Side-chain swaps in a minibinder against an Aeromonas simiae Dabb family protein

The starting design is a 79-residue minibinder that sets a short strand and two helices against its target, a Dabb family protein from Aeromonas simiae. Every structure and outcome here is computed, and none comes from measurement.

Target: MIRQILLIEFAPATQSAEVAALRSAFLALPRQVPGVLSVECGIGDRPQEQGFSHSVLLTFADEAARLRCLNHPDRLALEAQLSRCTSRLAVFDYTLYPDDRVGTEQGG

Starting design: GPSPELSAEQEAEFQRLFLRFARDIAREASRERGGHHPYVFDFPAYRRAVAELLASSSMTIAEAVLEVARRQLRRYFRQ

Folding the sequences together gives this model.
């Protein structure tokens, strides 16, 4: 499995409707792109006044799925929205190996 | 004085191109070393840098966006 982490700091002028539209676009990707296994969007639980306040975690079945997503028209449109409404964006991709994980399926 | 700004057409091309170029640069560098570095993008700074290149050169918008993407990612690939 491959994961992509995005941390988003929105531009000060970004409207809540733009944030909601971006969230909806990310959450739609699993239905649009074969091999996108999950998308999770978060708002930081703790005060984040000086930085990234929102997160996106994407999980891909394999590298082919990741590349299919990155080149998909809906992902490309989403990236234009990111460029328009964010000040800073942190991006980190990694392969999740079985040995890199200990836990339960429910996180409870 | 104030820095040059992107036109609406240039802004649309910035939005379409920057992250694509940045990903391609990062992927190519990762093949040489294996794995990925985290990247932090500062979009207002990149817009200003692109506008300045366009104002001071004969670069197309695509050339200027690519040059800024290369400059911003260069620090992540120094050995």
């Amino acid at each position: 499995m491959i994961r992509q982490i995005l941390l988003i700091e929105f531009a000060p002028a970004t409207q809540s409707a733009e944030v909601a539209a971006l969230r909806s676009a990310f959450l739609a990707l699993p239905r649009q792109v074969p091999g996108v296994l999950s998308v999770e969007c978060g708002i930081g639980d703790r005060p984040q006044e000086q930085g990234f306040s929102h997160s996106v975690l994407l999980t891909f079945a394999d590298e082919a799925a990741r590349l299919r997503c990155l080149n998909h028209p809906d992902r490309l449109a989403l990236e234009a929205q990111l460029s328009r409404c964010t000040s800073r964006l942190a991006v980190f991709d990694y392969t999740l190996y079985p040995d890199d994980r200990v836990g339960t399926e429910q996180g409870g | 004085g104030p820095s040059p700004e992107l036109s609406a057409e240039q802004e649309a091309e910035f939005q379409r191109l920057f992250l694509r170029f940045a990903r391609d640069i990062a992927r190519e560098a990762s093949r040489e070393r294996g794995g990925h570095h985290p990247y932090v993008f500062d979009f207002p700074a990149y817009r200003r840098a692109v506008a300045e290149l366009l104002a001071s050169s004969s670069m197309t918008i695509a050339e200027a966006v690519l040059e800024v993407a290369r400059r911003q990612l260069r620090r992540y690939f120094r050995q």

Binder Tyr39 and Phe41 pair backbone to backbone with target Val91 and Leu89. The binder's first helix rests Leu19 against target Glu79, Leu82 and Leu89, and its second brings Phe43 to target Ser83, Thr86 and Leu89. Each step alters the baseline, the best design so far. Residues belong to the binder unless marked as the target's.

Step 1 is Phe14→Leu, at a first-helix residue that only grazes target Ser83. The variant ranks far lower and cannot be placed reliably on the target. So faint a contact does not explain this; the ring may support the binder's own fold.

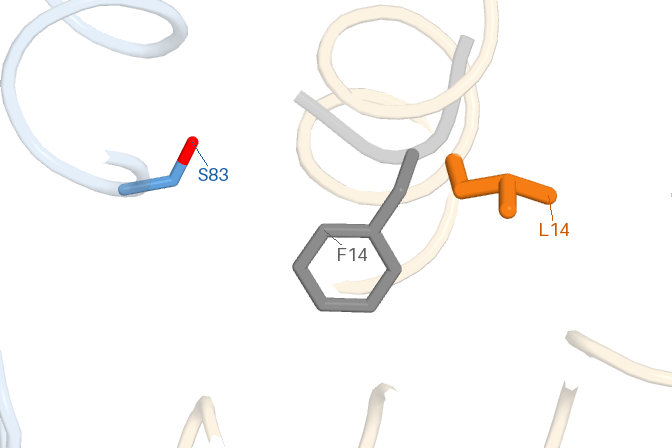
Phe14→Leu near target Ser83, with the old side chain gray, the new one orange and the target blue. Dashes in these pictures mark polar contacts in a single prediction; only those that persist from model to model count as bonds in the text.

Step 2, Phe41→Gly, removes the strand's ring from target Leu89 and Val91. The modelled interaction gets far weaker, with no dependable pose. Glycine probably costs both nonpolar contact and strand rigidity.

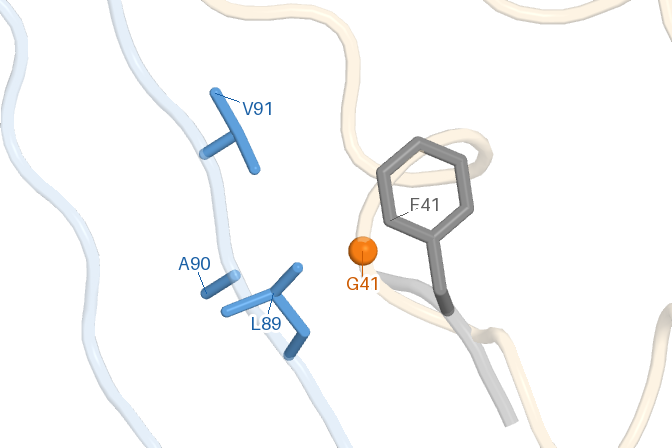
Phe41→Gly laid onto the earlier pose, with target Leu89, Ala90 and Val91.

Step 3 makes Pro38→Val in the loop before the strand, against target Phe92. It ranks higher and becomes the baseline. Valine meets the same ring, so the gain may come from a backbone better suited to extending the strand.

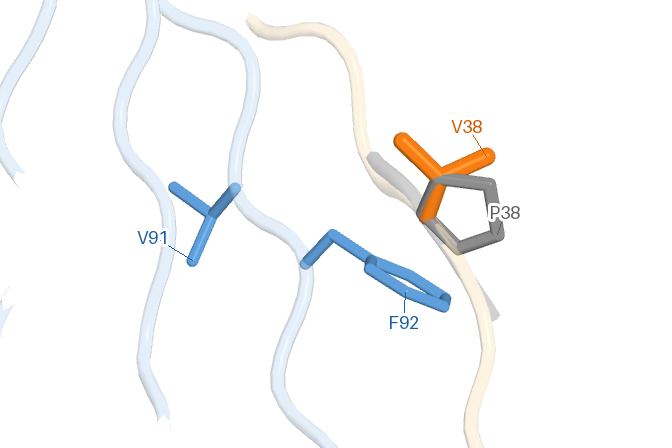
Pro38→Val beside target Val91 and Phe92.

Step 4 pairs Val38→Tyr with Arg47→Leu. The valine touches target Phe92, and the second-helix arginine hydrogen-bonds to the backbone of target Ser83. The pair underperforms in silico. Tyrosine keeps its partner, while leucine has no lasting contact. The missing bond is a plausible cause, but the swaps are not separated.

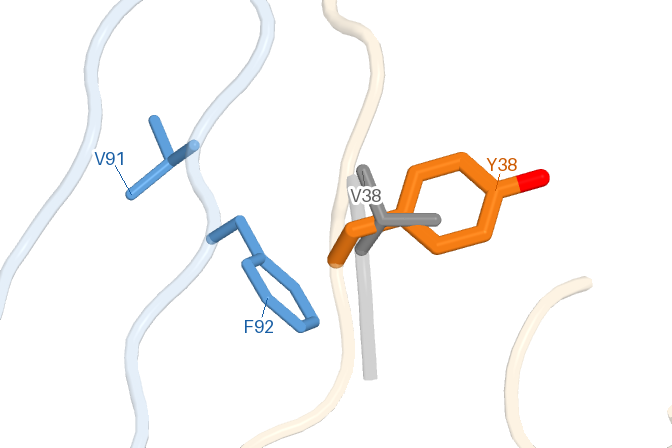
Val38→Tyr beside target Val91 and Phe92.

Step 5 combines Phe41→Arg and Phe43→Val. Both rings touch target Leu89; the first also reaches target Val91, the second target Ser83 and Thr86. The combination is predicted to weaken binding greatly, and no convincing pose emerges. A charge and a smaller side chain likely cover this patch poorly, though their shares are unknown.

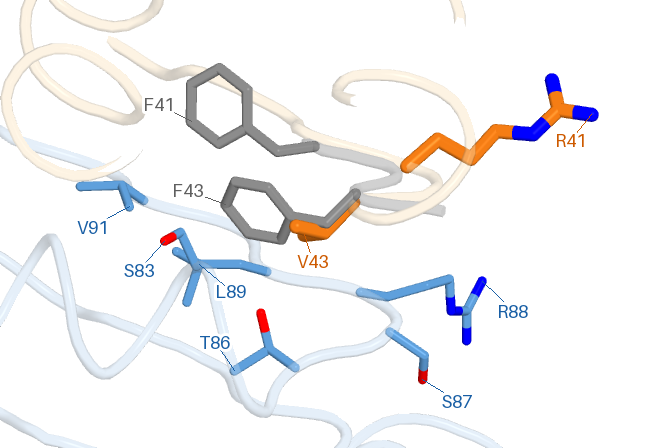
Phe41→Arg and Phe43→Val with target Ser83, Thr86, Leu89 and Val91.

In step 6, His36→Leu changes a loop residue lying against target Asp93 and Tyr94. The design ranks lower. Leucine retains only target Tyr94, perhaps because a nonpolar side chain offers little to an aspartate.

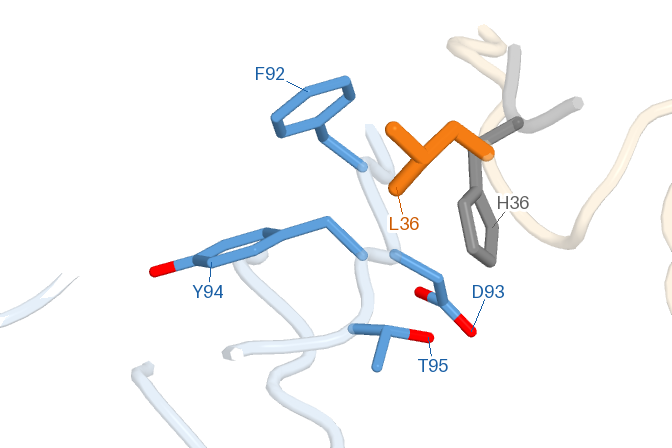
His36→Leu with target Phe92, Asp93, Tyr94 and Thr95.

Step 7, Phe41→Gln, puts an amide where the ring covers target Leu89 and Val91. It underperforms by a wide margin in silico, and its placement is uncertain. A polar group seems a poor partner for these hydrocarbon side chains.

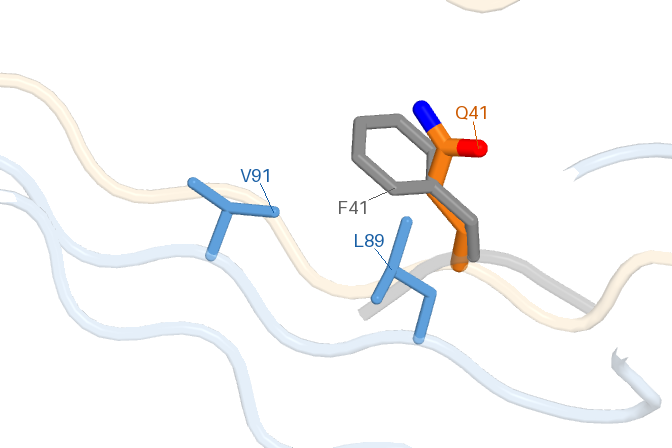
Phe41→Gln beside target Leu89 and Val91.

Step 8 is His37→Tyr, where the loop brushes target Val91 and Phe92. The modelled interaction gets weaker. Tyrosine skims the same residues plus target Asp93, so the contacts leave the decline unexplained.

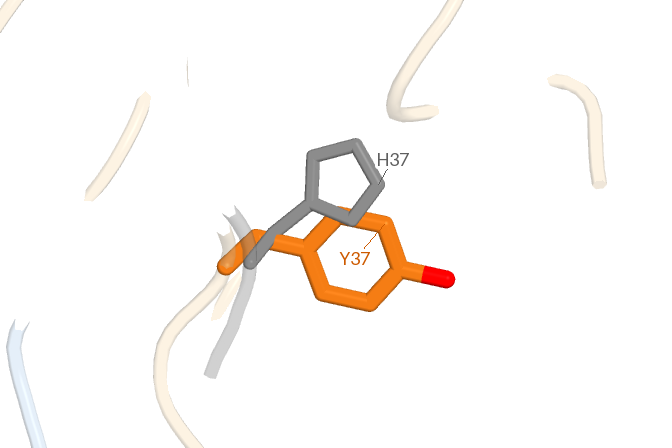
His37→Tyr, with no target residue near enough to draw.

Step 9 brings Pro44→Gln to the second helix, where proline rests on target Ser87. The swap is predicted to weaken binding. Glutamine hardly reaches that serine, and proline's rigidity may also help set the start of the helix.

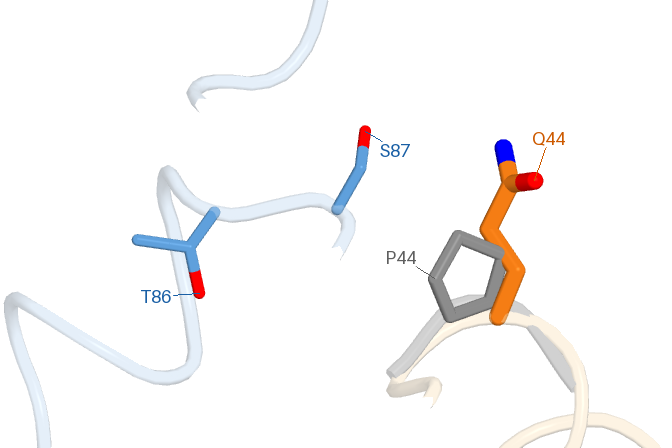
Pro44→Gln beside target Thr86 and Ser87.

Step 10 is Arg23→Asn in the first helix. Arginine lies against target Leu70, hydrogen-bonds to its backbone and forms a salt bridge with target Glu79. The ranking is about level, and the baseline stays. Asparagine makes just a hydrogen bond to that glutamate, suggesting the salt bridge is dispensable.

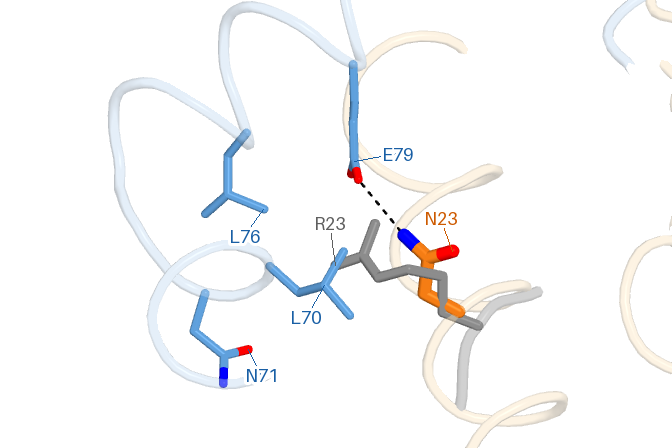
Arg23→Asn with target Leu70, Asn71, Leu76 and Glu79.

Step 11, Tyr39→Ile, alters the strand residue whose backbone pairs with target Val91. It outperforms the baseline in silico and is carried forward. The pairing persists, His36 gains contact with target Phe92, and Gln15 trades packing against target Ser83 for a backbone hydrogen bond. Isoleucine, branched near the backbone, may steady the strand.

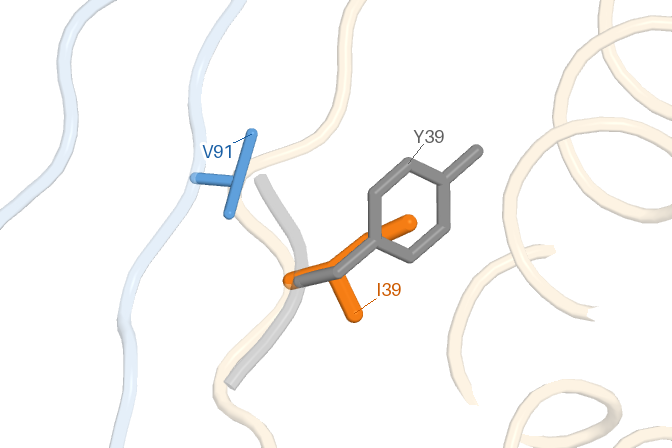
Tyr39→Ile beside target Val91.

Step 12, Phe41→Ala, trims the side chain over target Leu89 and Val91 to a methyl group. The variant ranks far lower. The backbone bond to target Leu89 survives, but the side-chain contacts vanish. Arg23 also loses its bond to target Leu70, while His36 regains target Asp93. Strand pairing alone appears insufficient.

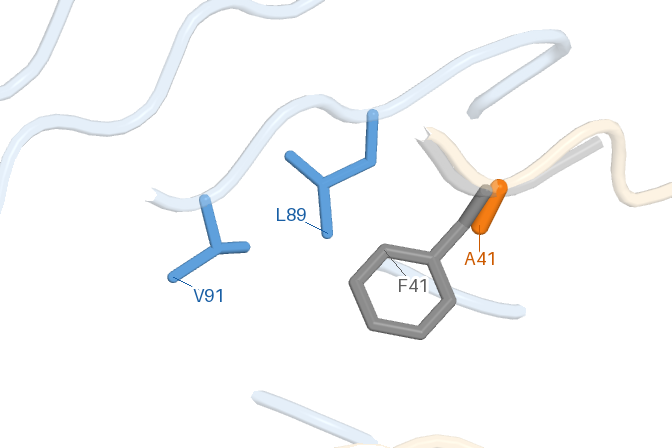
Phe41→Ala beside target Leu89 and Val91.

Step 13 joins Gln15→His and Leu19→Asn in the first helix. Glutamine touches target Ala80 and Arg84 and hydrogen-bonds with target Ser83 and Arg84; leucine meets target Glu79 and Leu89. Together they are predicted to weaken binding. Both new residues bond to target Ser83, which Arg47 releases, and Arg27 gains a bond to target Asn71. Asn19 also bonds to the backbone of target Glu79 but leaves target Leu89. New polar bonds may not repay that nonpolar loss, though neither swap is tested alone.

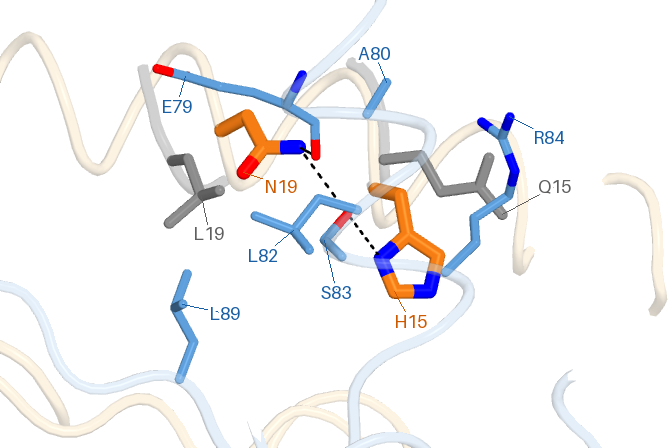
Gln15→His and Leu19→Asn with target Glu79, Ala80, Ser83, Arg84 and Leu89.

Step 14 makes His37→Gln, at the fringe of target Val91 and Phe92. The modelled interaction is essentially unchanged, and histidine stays. Glutamine is just as peripheral, and His36 slips off target Phe92 at no evident cost.

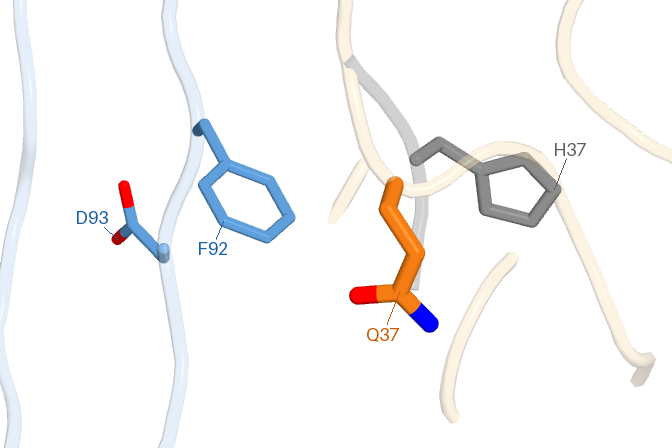
His37→Gln near target Phe92 and Asp93.

Step 15 couples Gln15→Asn with Arg23→Phe. Glutamine engages target Ala80, Ser83 and Arg84, and arginine engages target Leu70 and Glu79. The modelled interaction gets stronger, and both swaps enter the baseline. Asn15 hydrogen-bonds to target Ser83 and lies against it and target Arg84. Phe23 settles on target Glu79 and Val91, while Leu19 picks up target Leu82. Broader nonpolar coverage is a likely reason, but neither swap can take sole credit.

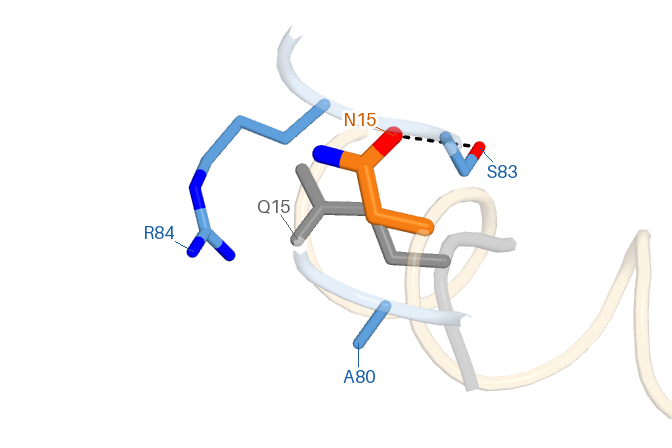
Gln15→Asn with target Ala80, Ser83 and Arg84.

Step 16, Phe41→Glu, substitutes an acid for the ring on target Leu89 and Val91. It is predicted to weaken binding sharply. Glutamate only skirts target Ser87 and Arg88. Val38 leaves target Phe92 and takes over from Ile39 in pairing with target Val91, His36 pairs with target Asp93, and Arg20 forms a salt bridge with target Glu79. The strand appears to slide, possibly to avoid burying a charge.

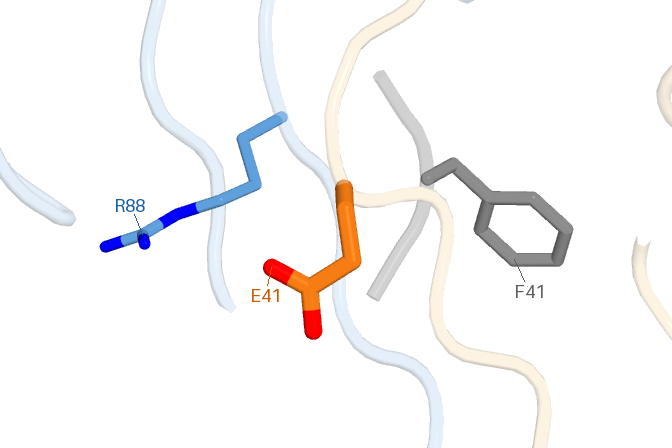
Phe41→Glu near target Arg88, with the old binder laid onto the new pose.

Step 17 is His36→Ser, at a loop position now lacking any consistent target contact. It ranks about the same and is not kept. Serine hydrogen-bonds to the backbone of target Asp93, which may merely replace a bond to water.

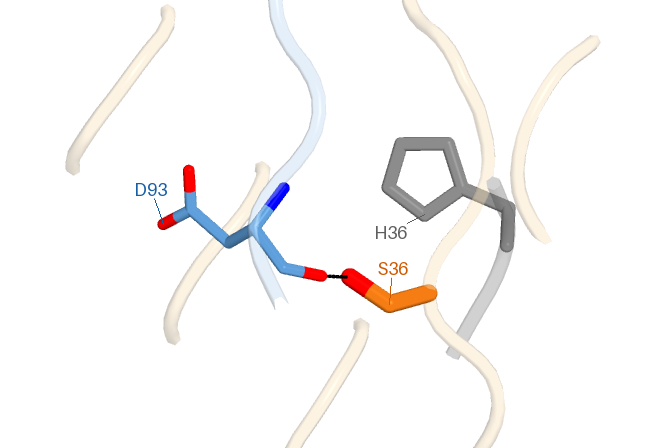
His36→Ser beside target Asp93.

In step 18, His37→Lys adds a positive charge where histidine lightly meets target Val91 and Phe92. Performance in silico is comparable, so the baseline holds. Lysine's contacts are equally faint, and its charge apparently finds no partner.

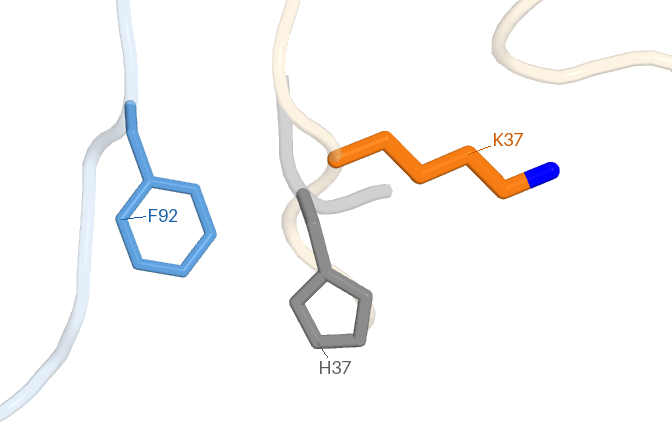
His37→Lys near target Phe92.

Step 19, Arg16→His, changes a first-helix residue in marginal contact with target Ala80. Predicted binding is much the same, and arginine stays. Histidine is similarly distant, suggesting this position contributes little.

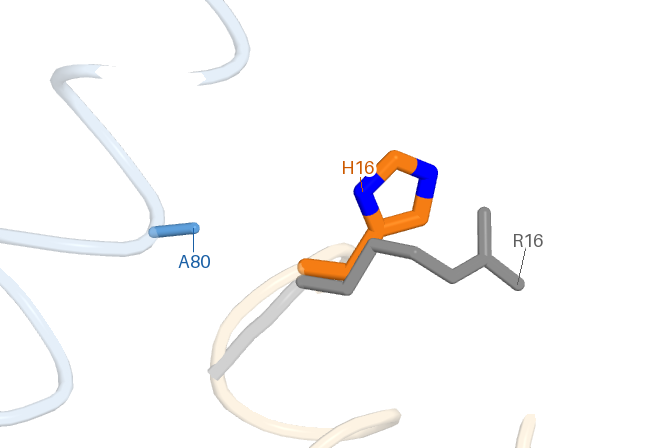
Arg16→His near target Ala80.

The best design is that of step 15, carrying Gln15→Asn, Arg23→Phe, Pro38→Val and Tyr39→Ile. It ranks far higher than the start, and its interface is predicted with confidence.

Final design: GPSPELSAEQEAEFNRLFLRFAFDIAREASRERGGHHVIVFDFPAYRRAVAELLASSSMTIAEAVLEVARRQLRRYFRQ

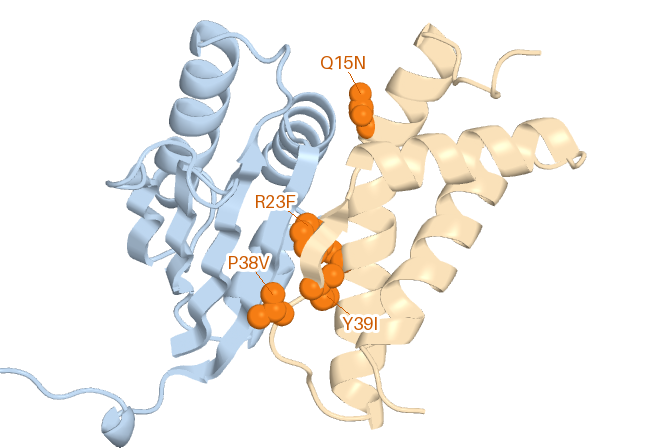
The final complex, target pale blue and binder pale orange, with side chains that differ from the start as orange spheres.

The predictions favor a binder that pairs a strand with target Leu89 and Val91 and covers their side chains with large nonpolar groups. Phe41 is the clearest requirement: glycine, alanine, glutamine and glutamate each rank far lower. Leu19, Phe23 and Phe43 complete that cover, and Asn15 and Arg47 supply hydrogen bonds to target Ser83, although the evidence for these choices comes from paired swaps.

The models also prefer branched, strand-forming valine at 38 and isoleucine at 39, proline at 44, and Phe14 despite its scant contact. Positions 16, 36 and 37 accept the polar replacements tried without gain, whereas leucine at 36 and tyrosine at 37 rank lower. Above all, the predictions argue against a small, polar or charged side chain in the middle of the target's nonpolar patch.